User: The target is a DUF1398 domain-containing protein from Gammaproteobacteria: MIDINLLKECLNKKVSFPERIRNLSKIGIERYYVDLMKLEITYYSQDGESYVERMPIENLPALANDFNQAKVIEAIRAAQKGEIDYPAFLRNIIAAGTVSYTVYLDGEQVIYVGRKGESHTEKFHF

The starting binder is a nanobody, numbered sequentially along its chain: QVQLVESGGGLVQTGDSLRLSCAASGRTDIIRIMGWFRQAPGKERELVAAIDVKGDETYYADFAKGRFTISRDNAKNMLYLRMSSLKPEDTAVYYCAAYVTYRLGKRVVLSAYWGQGTQVTVSS

The predicted pose of the binder on its target:
Amino acid sequence: MIDINLLKECLNKKVSFPERIRNLSKIGIERYYVDLMKLEITYYSQDGESYVERMPIENLPALANDFNQAKVIEAIRAAQKGEIDYPAFLRNIIAAGTVSYTVYLDGEQVIYVGRKGESHTEKFHF
Amino acid sequence: QVQLVESGGGLVQTGDSLRLSCAASGRTDIIRIMGWFRQAPGKERELVAAIDVKGDETYYADFAKGRFTISRDNAKNMLYLRMSSLKPEDTAVYYCAAYVTYRLGKRVVLSAYWGQGTQVTVSS
């Protein structure tokens, strides 16, 4: 059941981030991990299962050696304002040194991580 | 593996109707959702319609509602898209997609298979 409902959610990429968070929470997803090096998204359910899908994105920039938190924040704010789309957002945070981020649905936060364990936490409330 | 072959595209005029077909073969038993996507030049691929192969629930993008109908023939492993009231903005390559799941214990892999696409061109 979670697998079919998660597939349906993956089909509809025109929903807002708040709506996607609400939909994933209803399905039983507690968090998801975006691996920008493997180009995979792993969804973790409250009942201890994982669901992995491949990200169909190409033409990514080289990963920066250092984590530039200011540039990561800049990309987040641009995406929140609708100034850039999701592919551009991903390219910007990779170029700023981000290797992964995790969205915590119940925890209402996103944690972005660099290759040396640097991090930036974005809290959200809907 | 799953193989998908689209057919039925072509050149039509504004207001015309057209039916796209997609033949599925191979491991069709693992297919959970089938759908039609389209991609116009310079634009991102977008969902047109999808159908849950077990529950026969359907979903349509806003632009398709009232004009397009997705359907399946289970016996023939066929997916259809009947398009009516076609407009120039419907011009695109239309792709058939099959979404599958593989369960490996507590790990589930979500995957998609795609056809080669069929061109639909709507002239004014």

Where do they meet?

Reply: The target offers a helical face (Asp3, Ile4, Leu6, Leu7, Lys8, Cys10, Leu11), strand residues Glu40 and Glu49 through Glu53, and loop residues Lys14 and Lys38. The nanobody covers the helix, while its CDR3 pairs with a strand through backbone hydrogen bonds. All structures and binding effects here are predictions, not measurements. Edited residues are the nanobody's, and the partners they touch are the target's. The baseline is the best design so far.

User: What happens with proline in place of Ile33 and threonine in place of Asp52?

Reply: Ile33, in CDR1, packs against Leu7, Lys8 and Leu11; Asp52, in CDR2, forms a salt bridge with Lys8. Predicted affinity falls sharply, and no reliable pose emerges. Proline may distort the loop while threonine gives up the charge pair.

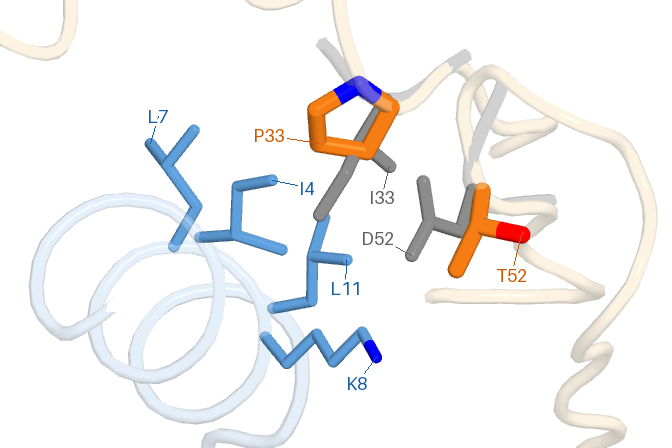
Proline 33 and threonine 52 overlaid on the baseline pose near target Ile4, Leu7, Lys8 and Leu11, with old side chains gray, new ones orange and target residues blue. Here and below, any dashes link polar atoms that lie close in one sampled model; some don't hold up in repeat predictions, and the text doesn't count them.

User: Isoleucine in place of Arg107, and histidine in place of Leu110?

Reply: Both are in CDR3. Arg107 grazes Ser50 and Val52; Leu110 rests against Leu6, Leu7, Val52 and Glu53. This variant is far less likely to bind, by the model, and its placement is uncertain. Polar histidine probably suits that largely hydrophobic patch poorly.

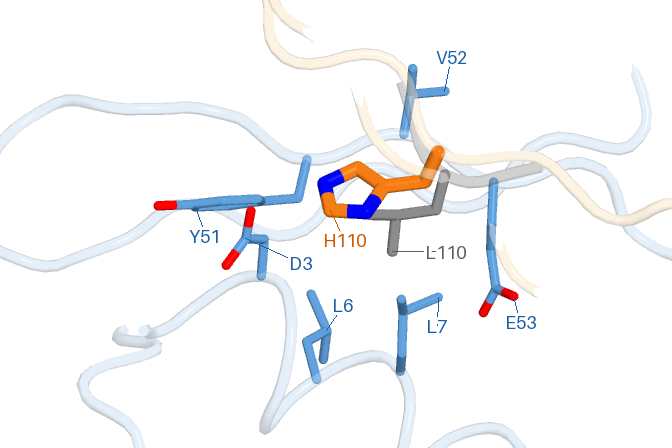
Histidine 110 overlaid on the baseline pose near target Leu6, Leu7 and Val52.

User: How about isoleucine in place of both Val108 and Leu110?

Reply: Val108, in CDR3, packs on Tyr51 and, like Leu110, hydrogen-bonds to the strand's backbone. The pair is predicted to diminish binding. Backbone bonds persist, but Ile110 loses its packing on Val52, which the nanobody's Arg107 picks up, and its Thr101 leaves Asp3. Isoleucine's earlier branching may fit less well at 110.

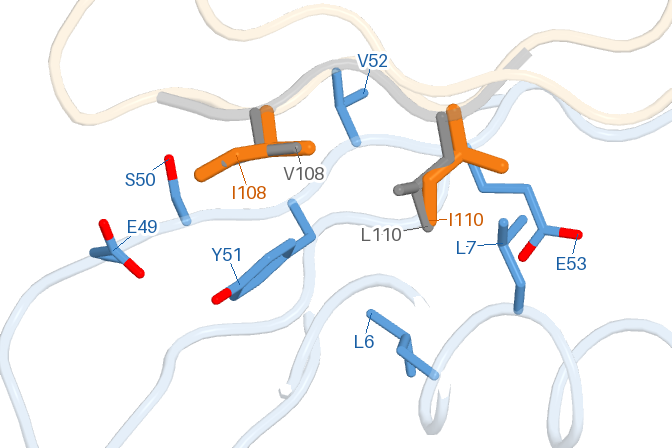
Isoleucines 108 and 110 beside target Leu6, Leu7, Tyr51 and Val52.

User: Lysine in place of both Arg32 and Thr101?

Reply: Arg32, in CDR1, pairs with Asp3 and lies against Ile4 and Leu7; Thr101, in CDR3, touches Asp3 and Leu7. The edits are predicted to destabilize the complex greatly, leaving no dependable pose. Two lysines may crowd one acidic partner.

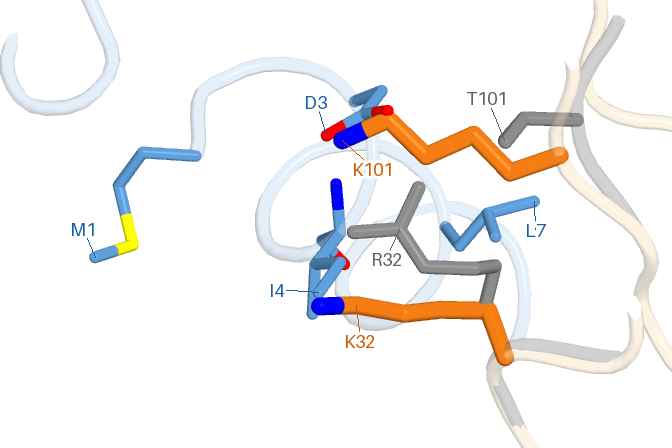
Lysines 32 and 101 overlaid on the baseline pose near target Asp3, Ile4 and Leu7.

User: Tryptophan in place of Ile33, with methionine in place of Thr101?

Reply: Both original residues touch Leu7. Predicted affinity falls steeply, with no trustworthy arrangement. The larger side chains may lack room against the helix.

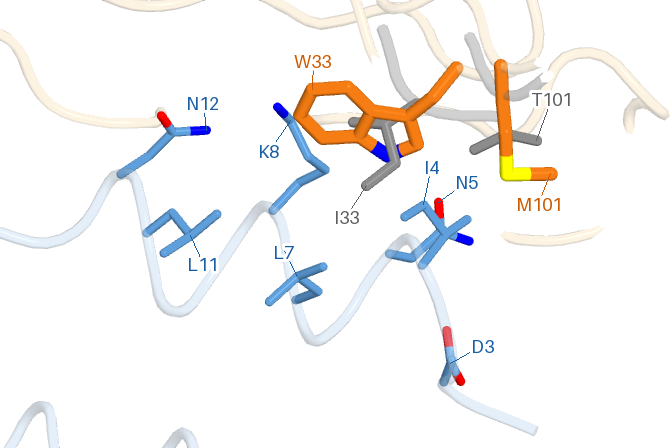
Tryptophan 33 and methionine 101 near target Asp3, Leu7, Lys8 and Leu11.

User: What about threonine in place of Asp52 and asparagine in place of Val100?

Reply: Asp52 pairs with Lys8, while CDR3's Val100 only brushes Leu7. By the model, the variant is much less likely to bind and has no settled pose. Threonine may lose the salt bridge without adding enough packing, though asparagine could also disturb CDR3.

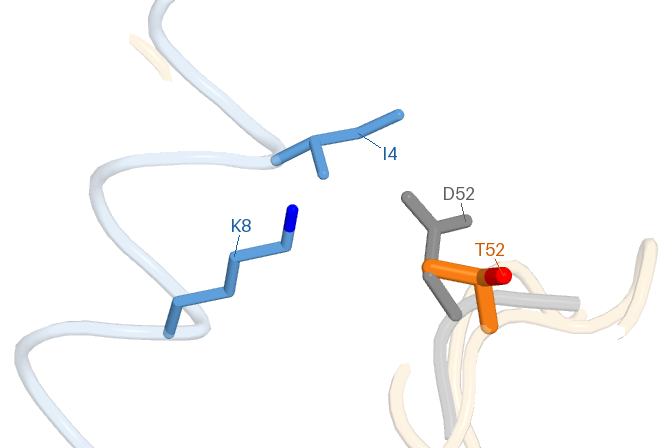
Threonine 52 overlaid on the baseline pose near target Ile4 and Lys8.

User: Phenylalanine in place of Arg32, and lysine in place of Arg107?

Reply: Arg32 bridges to Asp3; Arg107 skims the strand. These edits are predicted to diminish binding severely, and the pose is unresolved. A rigid, uncharged ring may be a poor match beside Asp3.

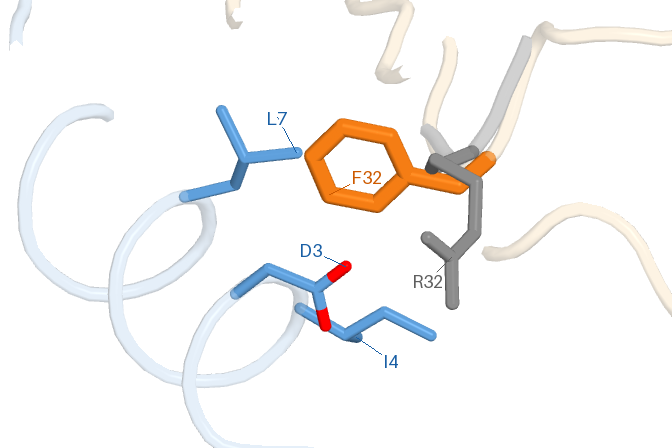
Phenylalanine 32 overlaid on the baseline pose near target Asp3, Ile4 and Leu7.

User: Glutamine in place of Ile33, plus glutamate in place of Leu110?

Reply: The original side chains cover Leu6, Leu7 and Leu11 between them. Predicted affinity falls a long way, without a credible pose. Polar groups probably cover these leucines badly, and the target's Glu53 may repel glutamate.

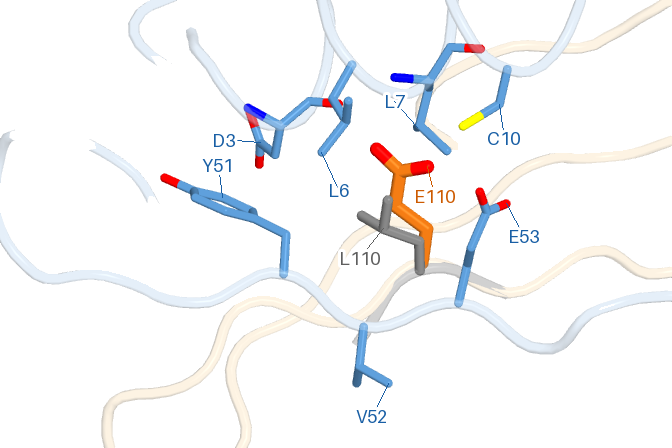
Glutamate 110 overlaid on the baseline pose near target Leu6, Leu7 and Glu53.

User: Phenylalanine in place of Arg32, with glutamate in place of Tyr99?

Reply: Arg32 meets Asp3, and CDR3's Tyr99 lies across Leu7 and Leu11. The combination is predicted to destabilize the complex strongly, leaving its geometry uncertain. Removing a salt bridge while putting charge against leucines is a plausible cause.

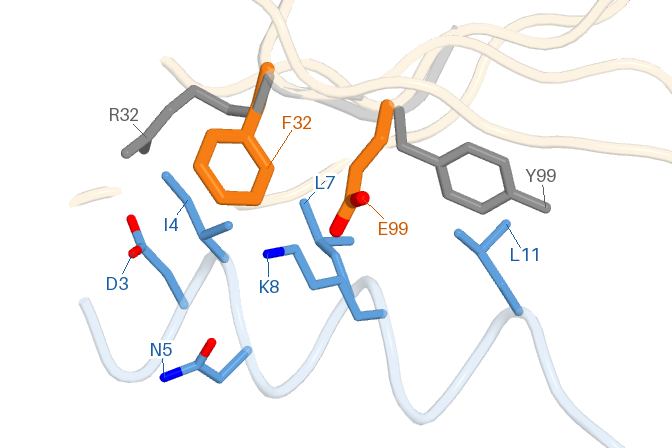
Glutamate 99 and phenylalanine 32 overlaid on the baseline pose near target Asp3, Leu7 and Leu11.

User: Tyrosine in place of Arg32, and arginine in place of Thr101?

Reply: Both original residues contact Asp3 and Leu7. The model finds this variant far less likely to bind and cannot place it reliably. Positive charge remains nearby, but arginine may be too large at 101.

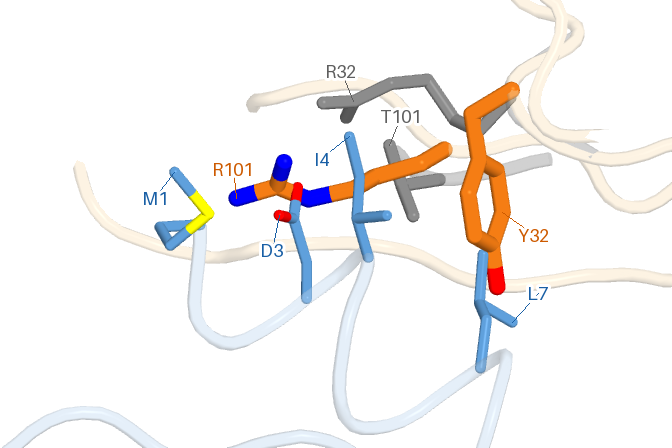
Tyrosine 32 and arginine 101 overlaid on the baseline pose near target Asp3, Ile4 and Leu7.

User: Phenylalanine in place of Tyr99, and isoleucine in place of Leu110?

Reply: Tyr99 and Leu110 both press on Leu7. Predicted affinity falls heavily, and no firm pose remains. The contacts don't explain so large an effect from such conservative edits.

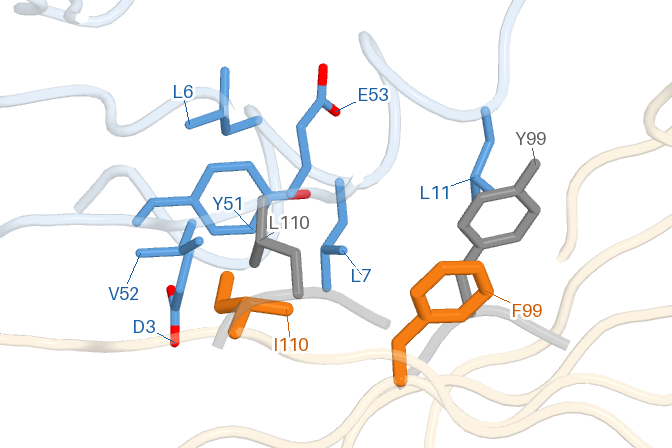
Isoleucine 110 and phenylalanine 99 near target Leu6, Leu7, Leu11 and Val52.

User: Glutamine in place of Glu57, with lysine in place of Val108?

Reply: Glu57, in CDR2, forms a salt bridge with Lys8; Val108 sits on Tyr51. The pair is predicted to diminish binding greatly, with no convincing pose. Lysine may support strand pairing less well than valine, and glutamine drops a charge pair.

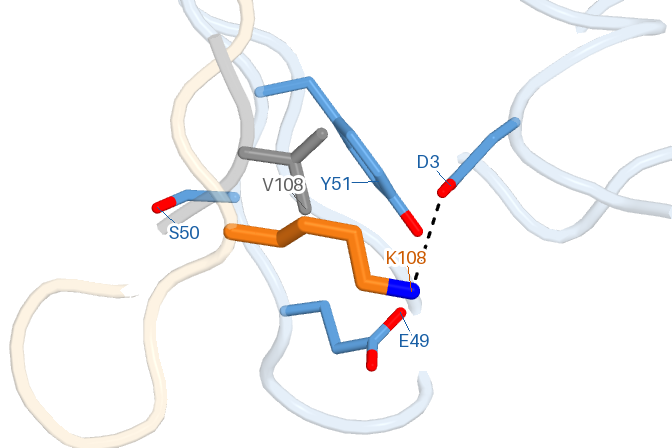
Lysine 108 near target Glu49, Ser50 and Tyr51.

User: Isoleucine in place of both Asp52 and Val108?

Reply: Asp52 touches and pairs with Lys8, while Val108 holds the strand. Predicted affinity rises, and this becomes the baseline. Ile52 packs on Lys8 without a salt bridge, and Ile108 keeps valine's contacts. The nanobody's Thr101 gains a hydrogen bond to Asp3, and its Arg107 pairs with Glu40, though close to the like-charged Lys38. Its Arg32 loses the Asp3 bridge, Lys106 its bond to Ser50, and Leu110 its packing on Val52. Hydrophobic contact with lysine's carbon chain may help, but neither edit is tested alone.

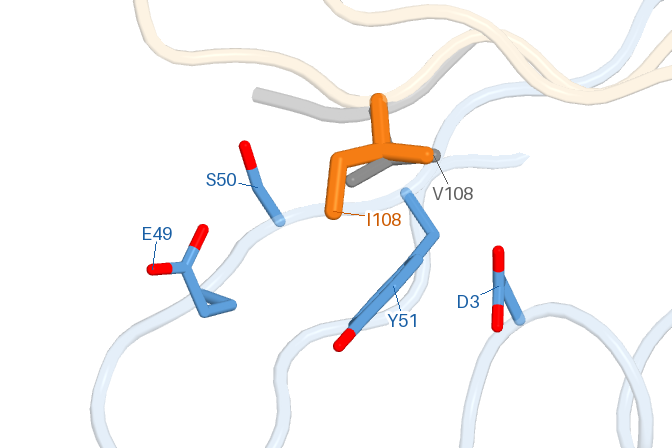
Isoleucine 108 beside target Glu49, Ser50 and Tyr51.

User: Glycine in place of Arg103, and tyrosine in place of Arg107?

Reply: These CDR3 arginines pair with Glu49 and Glu40, respectively. The variant is much less likely to bind, by the model, and lacks a reliable pose. Losing both salt bridges probably loosens the loop's hold.

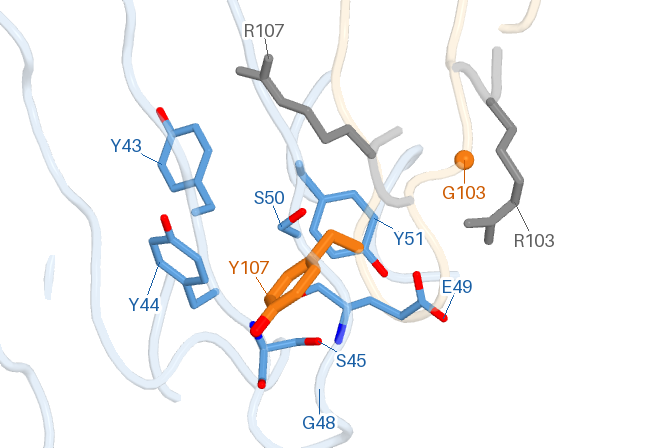
Tyrosine 107 and glycine 103 overlaid on the baseline pose near target Glu49, Ser50 and Tyr51.

User: Leucine in place of Ile52, with tryptophan in place of Glu57?

Reply: Ile52 packs on Lys8, which Glu57 now hardly reaches. The edits are predicted to stabilize the complex, and both carry into the new baseline. Leu52 contacts Ile4, while Trp57 covers Lys8 and Leu11. In the nanobody's framework, Phe37 gains contact with Leu11 and Glu44 pairs with Lys14. Its Ile33 and Tyr59 let go of Lys8, and its Leu110 leaves Asp3. Broader hydrophobic coverage of the helix is the likely benefit.

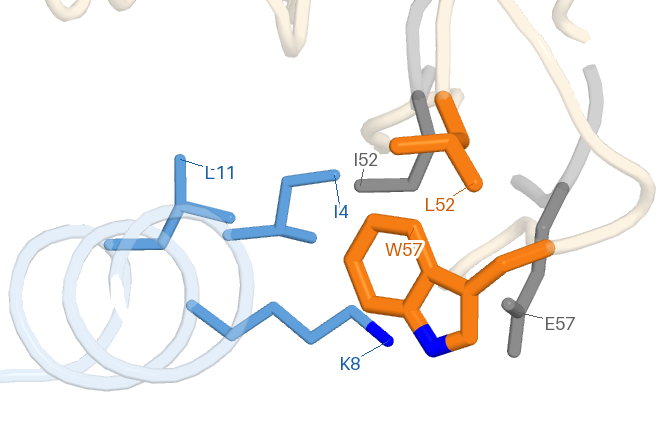
Leucine 52 and tryptophan 57 beside target Ile4, Lys8 and Leu11.

User: Lysine in place of both Thr101 and Arg103?

Reply: Thr101 hydrogen-bonds to Asp3 and touches Leu7; Arg103 pairs with Glu49. Predicted affinity falls sharply. Lys101 makes a salt bridge with Asp3 but leaves Leu7, and Lys103 finds no steady partner. The nanobody's Leu110 gains a backbone bond to Arg54, but its Glu44, Ile108 and Val109 lose contacts with Lys14, Ser50 and Val52, respectively. The gains apparently cannot offset those losses.

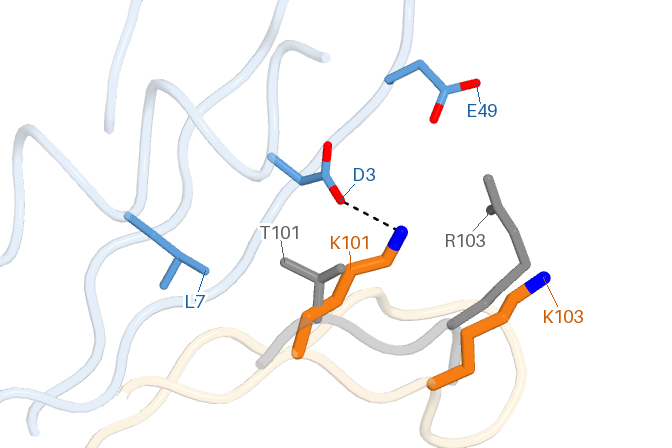
Lysines 101 and 103 near target Asp3, Leu7 and Glu49.

User: Which design is best overall?

Reply: The one carrying Leu52, Trp57 and Ile108. By the model, it is far more likely to bind than the start, and its predicted interface is confident. Its sequence is: QVQLVESGGGLVQTGDSLRLSCAASGRTDIIRIMGWFRQAPGKERELVAAILVKGDWTYYADFAKGRFTISRDNAKNMLYLRMSSLKPEDTAVYYCAAYVTYRLGKRIVLSAYWGQGTQVTVSS

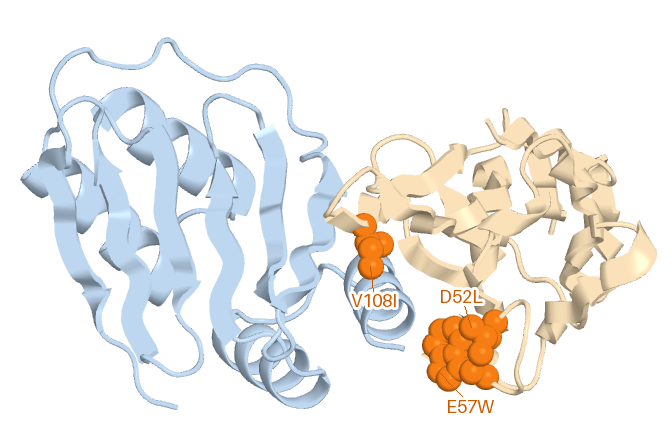
The final complex, with the target pale blue, the nanobody pale orange and side chains that differ from the start as orange spheres.

User: What does this target want from a binder?

Reply: The predictions favor hydrophobic coverage of the target's helix: leucine at 52 against Ile4, tryptophan at 57 over Lys8 and Leu11, and Ile33, Tyr99 and Leu110 around Leu7. They also favor CDR3 pairing with the target's Ser50 and Val52 backbone, with a branched hydrophobic side chain at 108.

Around that core, the best design has small, polar Thr101 bonded to Asp3, and Arg32, Arg103, Arg107 and Glu44 paired with the target's Asp3, Glu49, Glu40 and Lys14, respectively. Salt bridges to Lys8 appear dispensable.

The predictions argue against polar or charged replacements at 33, 99, 108 and 110, long side chains at 101, and replacing those arginines. Even isoleucine at 110 appears only in variants predicted to bind less well. Because every edit comes paired with another, these single-position preferences remain inferences.